# Refining a nanobody against Psychromonas acylphosphatase

The target is an acylphosphatase from Psychromonas, and the binder is a 116-residue nanobody (VHH). All structures and binding effects described here are computed, not measured.

Target sequence: MEEQDIQYVYKAIVKGKVQGVGFRYFTSKQAKRFNVLGHAKNLQDGSVEVLMLAKKASLLSLIQWLENGPETAIVESFEGEFIDVTEIGDEKPSGFSCL

Starting nanobody: QVQLQESGGGLVQAGGSLRLSCVASGRTLSTLLNVWFRQAPGKERKFVAAIERDDTHYAESVKGRFTISRDNAKNTVHLQMNSLKPEDTAVYYCHSFDLRTGKGYWGKGTQVTVSS

Predicted complex (target, then binder):
Amino acid sequence: MEEQDIQYVYKAIVKGKVQGVGFRYFTSKQAKRFNVLGHAKNLQDGSVEVLMLAKKASLLSLIQWLENGPETAIVESFEGEFIDVTEIGDEKPSGFSCL
Amino acid sequence: QVQLQESGGGLVQAGGSLRLSCVASGRTLSTLLNVWFRQAPGKERKFVAAIERDDTHYAESVKGRFTISRDNAKNTVHLQMNSLKPEDTAVYYCHSFDLRTGKGYWGKGTQVTVSS
Repeated sequence: MEEQDIQYVYKAIVKGKVQGVGFRYFTSKQAKRFNVLGHAKNLQDGSVEVLMLAKKASLLSLIQWLENGPETAIVESFEGEFIDVTEIGDEKPSGFSCL
Repeated sequence: QVQLQESGGGLVQAGGSLRLSCVASGRTLSTLLNVWFRQAPGKERKFVAAIERDDTHYAESVKGRFTISRDNAKNTVHLQMNSLKPEDTAVYYCHSFDLRTGKGYWGKGTQVTVSS
């Protein structure tokens, strides 16, 4: 397996004016463009959870975009971490979902 | 320069329908992500619906009542709004976004007022 084919999982919590402003939708479109699987999920406290599964270069590209998000959103904090791929269990995403 | 012009707004009673249009000049809409946002008085601008190629997406509050579509021959995006409610009252903005370049364009908005 080539090093560039290794898959990473990154889980982030995005806070700010990020719900109802197109954030999940624009994130899903950029994720598709960068070949990133996962989801953007609205949380009850008004934040968005973003789970990303991709090759490292693809993942970093989406993270860079997410630091500011779409112009209709205001990202006040972006905090995430790499997690082991085994922690997402057998329910690996097959696309990028808005939840 | 890309210019977007909305039309079709107005006053309508609850339960009624309106069809908004957004006509573009300076660029072909079929190559862009096309989005409707709305802004109620004193509120933040909120996502309503989007179309990219044949993929559509809707805010939960409008799903099943609103339909976004594109007429490529007229370089126009439409929002068909059915079963309108007073909470749909807002200025509706057409927004086009180039996913490749990150450039976005906004129309001036059209007022929709839904009376009870």

Numbering runs sequentially along each chain, without an antibody scheme.

The starting nanobody sits against a target helix bearing Y25, F26, K29, Q30 and R33. Binder L33, V35, A50, H57 and F97 gather around the two aromatic rings, E52 and D55 form salt bridges with K29, and L99 lies along K29 and Q30. In the framework, F37, F47 and W106 meet target loops, while E44 pairs with target K17.

Each round makes substitutions in the nanobody and compares the result with the reference, the best design so far.

## Round 1

Here I51->F/D54->E/D98->E is examined. Predicted binding is enhanced, and this becomes the reference.

Position 51 in CDR2 only grazes target Y25 before and after, and neither acidic residue makes steady contact. Binder L99 gains a backbone hydrogen bond to target Q30, while D55 loses its salt bridge. Any benefit is probably indirect and cannot yet be assigned to one substitution.

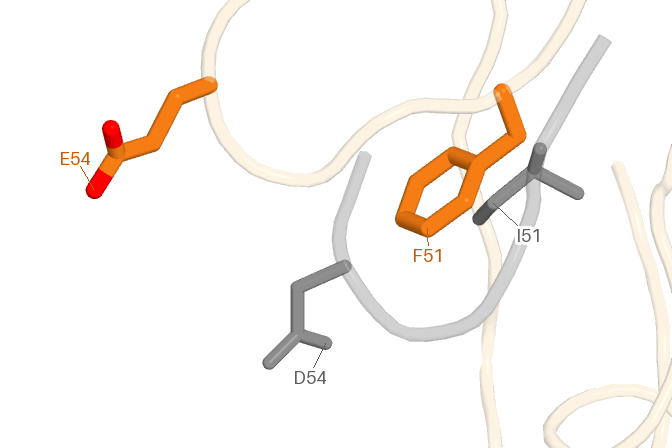
I51->F and D54->E, with old side chains gray and new ones orange; target residues, blue in these close-ups, are too distant to appear. The close-ups each come from a single predicted structure, whose polar contacts are dashed; only those that persist from model to model count as bonds in the text.

## Round 2

Predicted binding after L33->A/E52->M/L99->A deteriorates sharply.

The model no longer places the nanobody reliably. The two leucines had covered the target helix from Y25 to R33, and E52 had bonded to Y25 and K29. Losing nonpolar surface and a charge together could explain the result.

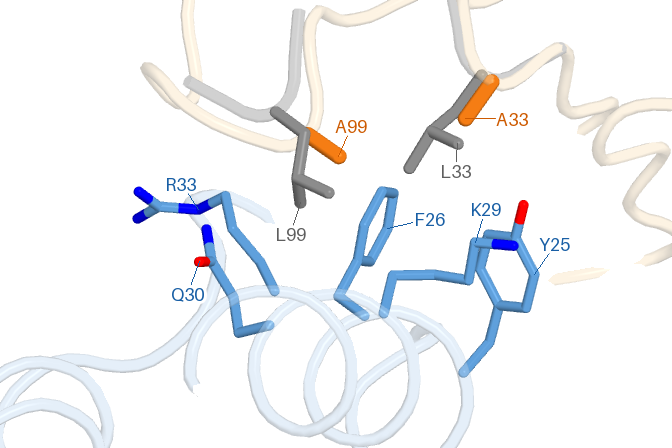
L99->A and L33->A, overlaid on the reference pose beside target Y25, F26, K29, Q30 and R33.

## Round 3

Relative to the reference, L33->W/L99->Y/R100->Q makes the modelled interaction much weaker.

The docking becomes uncertain. Binder R100 had little contact with target R33, whereas both leucines lay against the helix, so large rings may crowd those two sites.

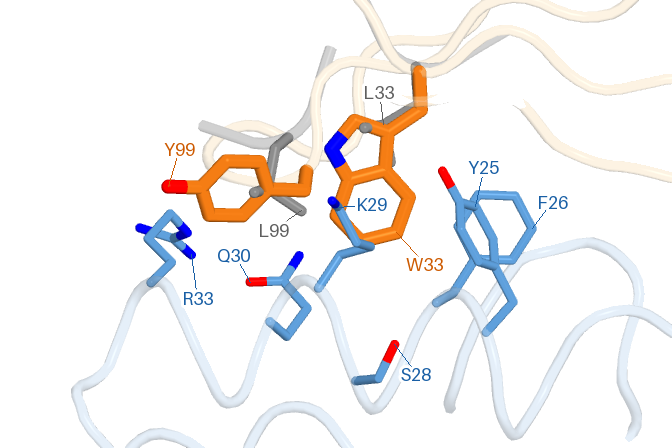
L99->Y and L33->W, overlaid on the reference pose near target Y25, F26, S28, K29, Q30 and R33.

## Round 4

This round tests the reversal F51->I. Predicted binding is diminished.

Either residue merely brushes target Y25, and the salt bridge from binder D55 to K29 returns, so the contacts do not explain the loss. Phenylalanine nevertheless appears to have contributed in round 1.

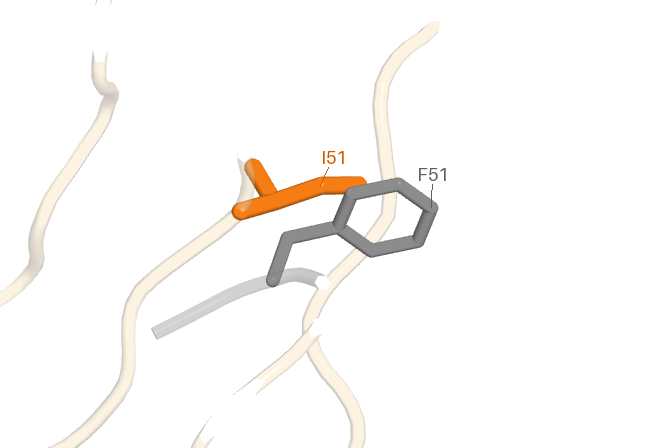
F51->I, with no target residue near enough to draw.

## Round 5

After L33->V/F97->Q/L99->S, computed binding deteriorates greatly.

Binder V33 keeps target Y25 and F26 but no longer reaches K29, and Q97 still meets F26. S99 retains the backbone hydrogen bond to Q30 but gives up leucine's packing along the helix. New contacts from binder D55 and R100 apparently cannot compensate.

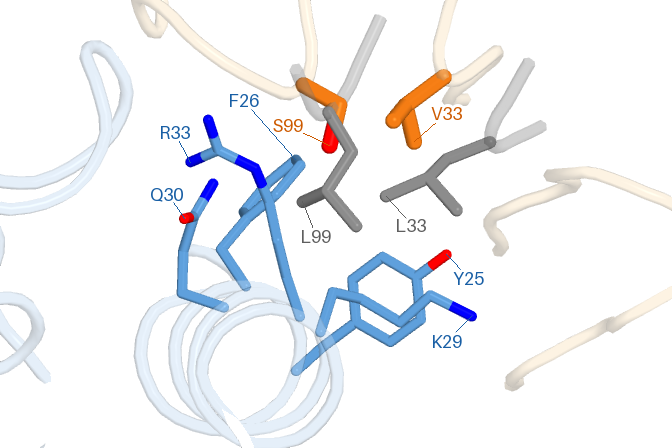
L99->S and L33->V beside target Y25, F26, K29, Q30 and R33.

## Round 6

Compared with the reference, L33->V alone makes the predicted interaction much weaker.

Leucine at this CDR1 position spans target Y25, F26 and K29, while valine touches only Y25. One carbon fewer seems to leave the site underfilled, which could also account for much of round 5.

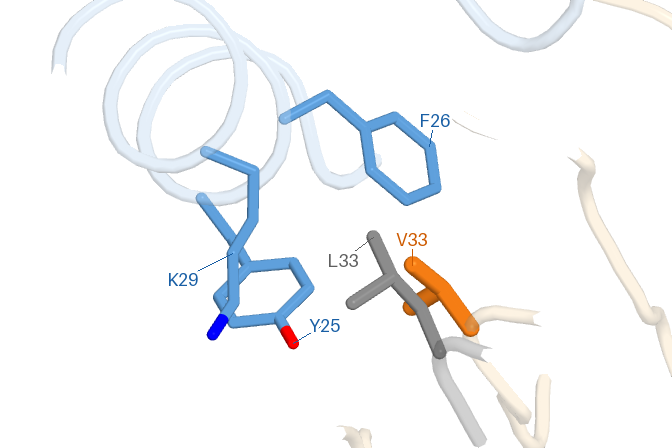
L33->V with target Y25, F26 and K29.

## Round 7

Next comes E52->N. Predicted binding is greatly diminished.

Glutamate had supplied a hydrogen bond to target Y25 and a salt bridge to K29. Asparagine is shorter and neutral, and with it no dependable binding mode emerges. Charge, reach or both may matter.

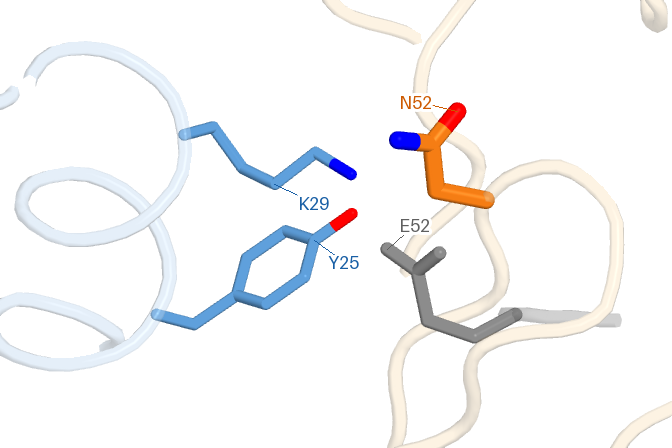
E52->N, overlaid on the reference pose with target Y25 and K29.

## Round 8

Modelled binding after L33->F/F97->S/L99->T falls steeply.

The nanobody's placement is unreliable. All three original side chains touched the helix; position 33 gains bulk while 97 and 99 become small and polar. Their effects cannot be separated.

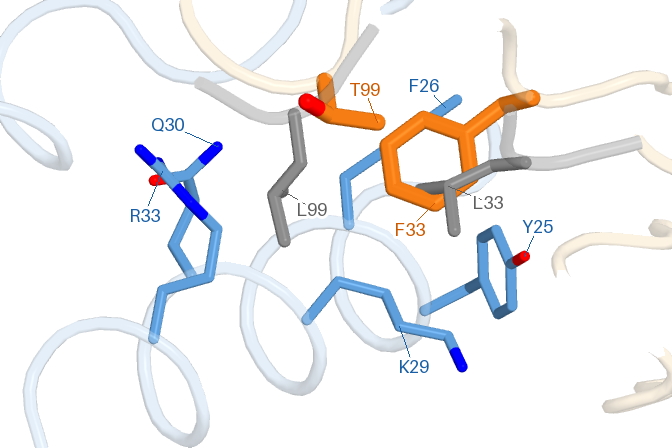
L33->F and L99->T near target Y25, F26, K29, Q30 and R33.

## Round 9

Against the reference, L33->M/V35->M/G104->K makes the computed interaction far weaker.

No trustworthy arrangement is found. Binder V35 had lightly touched target Y25 and F26, and G104 had skimmed E71. Longer side chains may not fit there, or methionine may replace L33 poorly.

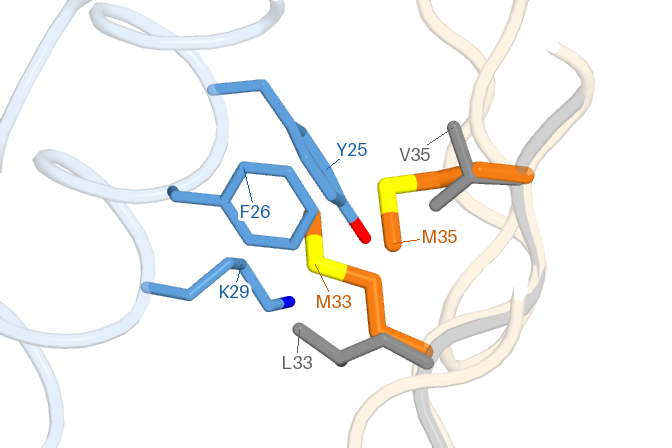
L33->M and V35->M, overlaid on the reference pose with target Y25, F26 and K29.

## Round 10

Here H57->M is examined. Predicted binding is enhanced, and M57 joins the reference.

Histidine at this CDR2 position touched only target Y25. Methionine also reaches R24 and C98, and binder E52 now rests against Y25. A flexible, nonpolar chain plausibly follows this surface better than a polar ring.

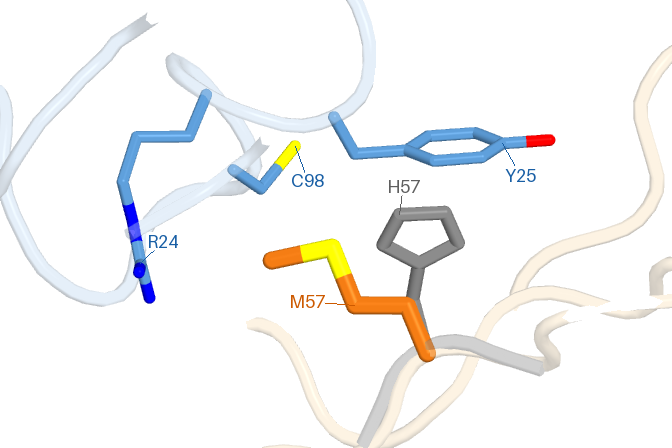
H57->M beside target R24, Y25 and C98.

## Round 11

Predicted binding after F51->I, now alongside M57, deteriorates sharply.

Position 51 still makes only glancing contact. Binder D55 regains its salt bridge, but E52 loses its hydrogen bond and packing with target Y25, and L99 loses R33. Residue 51 may therefore act by positioning its neighbors.

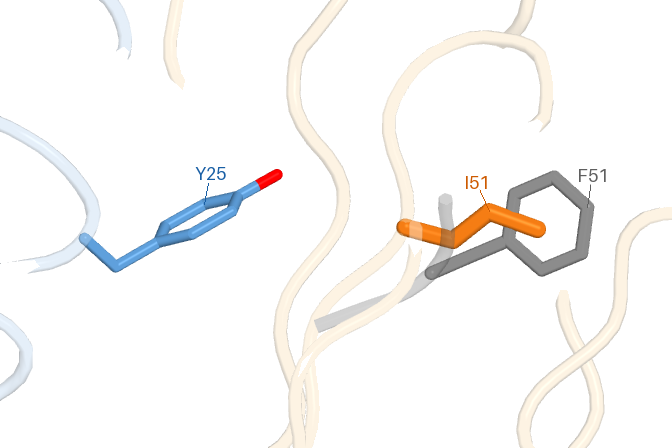
F51->I near target Y25.

## Round 12

Relative to the reference, R53->G makes the modelled interaction much weaker.

Neither residue has steady target contact, yet adjacent E52 again loses its hold on target Y25. Glycine may loosen CDR2, suggesting that a residue outside the interface can support one within it.

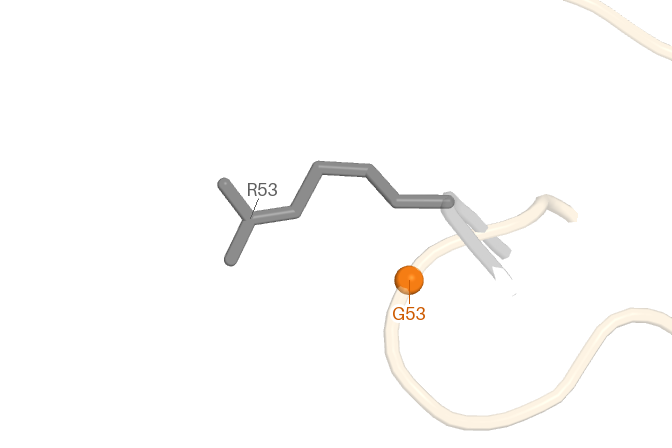
R53->G, with no target residue near enough to draw.

## Round 13

This round tests L33->I/F51->L/F97->Q. Predicted binding is enhanced, and all three enter the reference.

Binder I33 keeps leucine's size and its contacts with target Y25, F26 and K29. L51 remains marginal, and Q97 lies against F26 as phenylalanine did. Binder E52 exchanges its earlier hydrogen bond to Y25 for one involving backbone and settles against K29, while D55 also gains a backbone hydrogen bond with Y25. Binder F47 loses Y25, and M57 loses R24. A better-seated CDR2 may explain the gain, but no substitution can be credited alone.

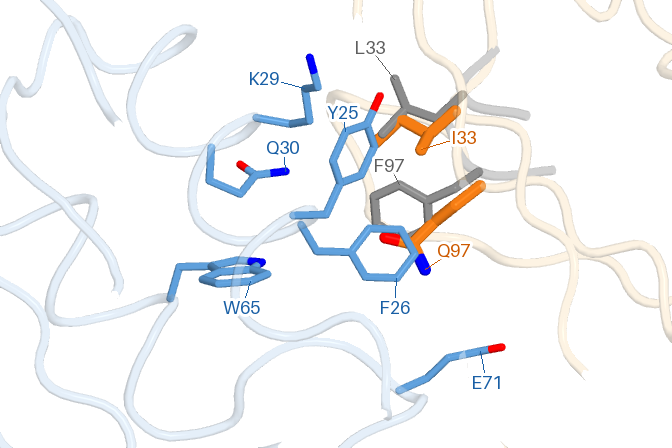
L33->I and F97->Q with target Y25, F26, K29, Q30, W65 and E71.

## Round 14

After A50->T/L51->G/L99->Q, computed binding deteriorates greatly.

Binder T50 still touches target Y25, and G51 stays peripheral. Q99 keeps the backbone hydrogen bond to Q30 but loses leucine's contact with K29 and R33. Binder E52 also loses its salt bridge and backbone hydrogen bond, so both CDR2 and CDR3 may contribute to the decline.

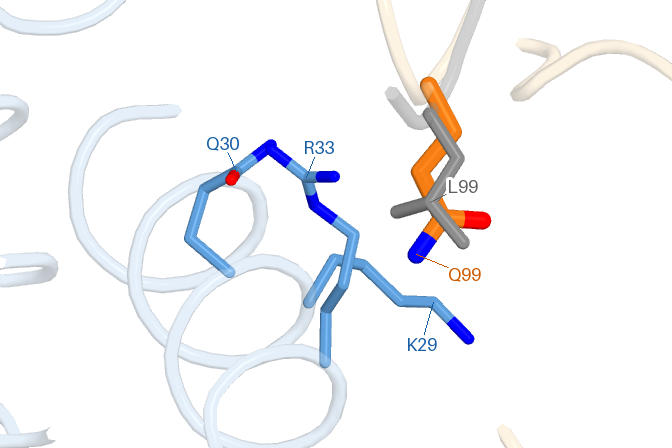
L99->Q beside target K29, Q30 and R33.

## Round 15

Compared with the current reference, E52->N makes the predicted interaction much weaker.

Asparagine keeps the backbone hydrogen bond with target Y25 and touches both Y25 and K29, but cannot form the salt bridge. That points to charge pairing as an important part of glutamate's contribution.

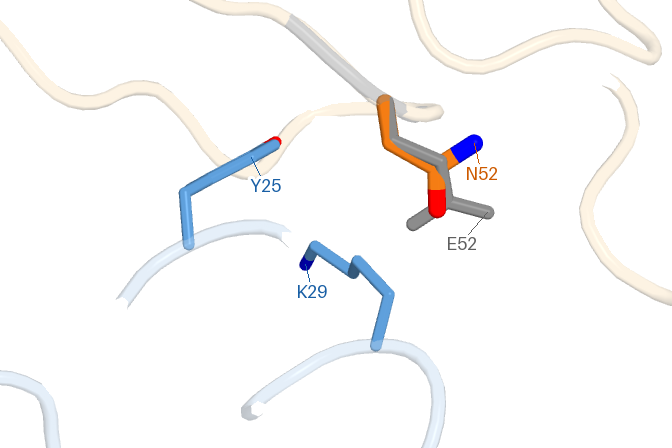
E52->N with target Y25 and K29.

## Round 16

Next comes A50->D. Predicted binding is greatly diminished.

Alanine's methyl group had rested against target Y25; with aspartate, the docking is uncertain. A larger, charged group is probably costly to bury against that ring.

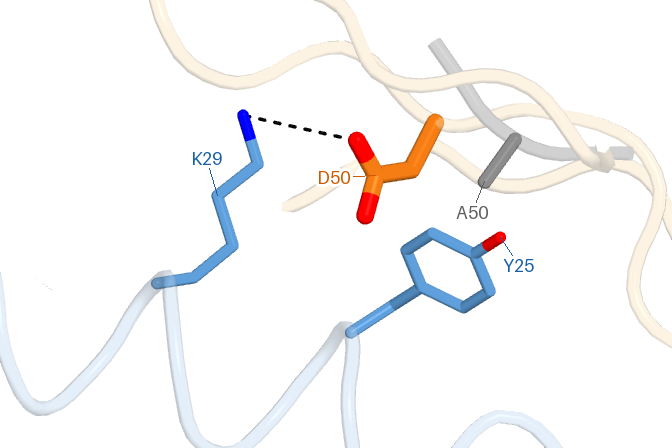
A50->D, overlaid on the reference pose with target Y25 and K29.

## Round 17

Modelled binding after L32->A/E52->Y/M57->N deteriorates.

Position 32 has no steady contact either way. Binder Y52 keeps the backbone hydrogen bond but lacks the salt bridge, and N57 loses target C98. The decline is smaller than with E52->N, perhaps because tyrosine covers Y25 and K29 better or because binder D55 adds a hydrogen bond to Y25.

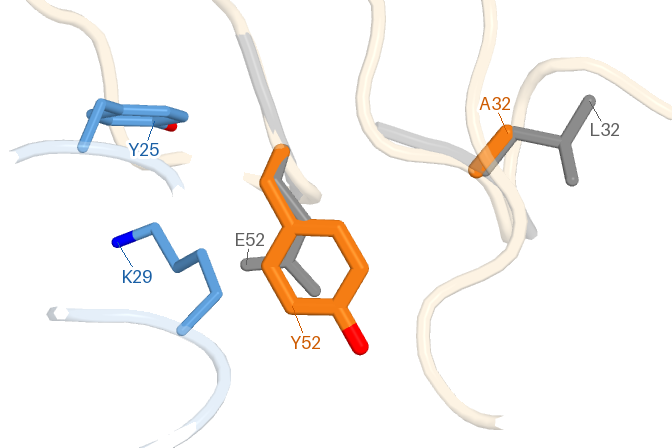
E52->Y and L32->A with target Y25 and K29.

## The resulting design

The best design is that of round 13, carrying L33->I/I51->L/D54->E/H57->M/F97->Q/D98->E. It is predicted to bind far better than the start, with a confidently modelled interface.

Final nanobody: QVQLQESGGGLVQAGGSLRLSCVASGRTLSTLINVWFRQAPGKERKFVAALEREDTMYAESVKGRFTISRDNAKNTVHLQMNSLKPEDTAVYYCHSQELRTGKGYWGKGTQVTVSS

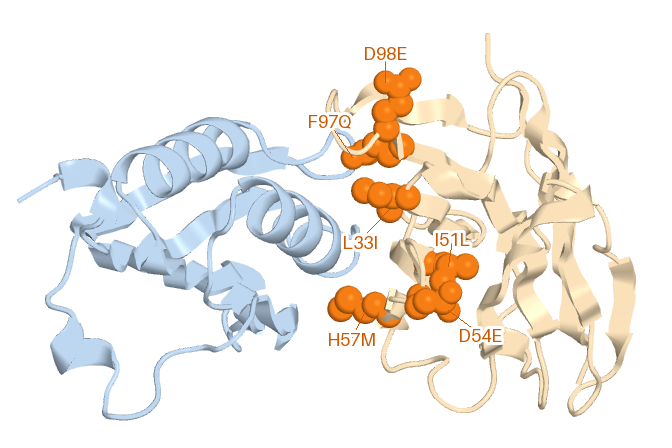
The final complex, with the target pale blue, the binder pale orange and side chains that differ from the start as orange spheres.

## What this target wants

The predictions favor close nonpolar coverage of target Y25 and F26: leucine or isoleucine at binder position 33, alanine at 50 and methionine at 57. Position 97 can meet F26 with phenylalanine or, in the final combination, glutamine. Leucine is preferred at 99, along target K29 and R33, although it was never replaced alone.

They also favor acidic partners for the target's lysines, above all binder E52 for K29. In the final model, binder D55 pairs with K29 and K32, and E44 with K17. Framework F37, F47 and W106 hold the target loops but were not varied.

The models argue against valine at 33, isoleucine at 51, aspartate at 50, loss of the charge at 52 and glycine at 53. Aromatic residues at 33 and polar residues at 99 also fare poorly, though only in combinations.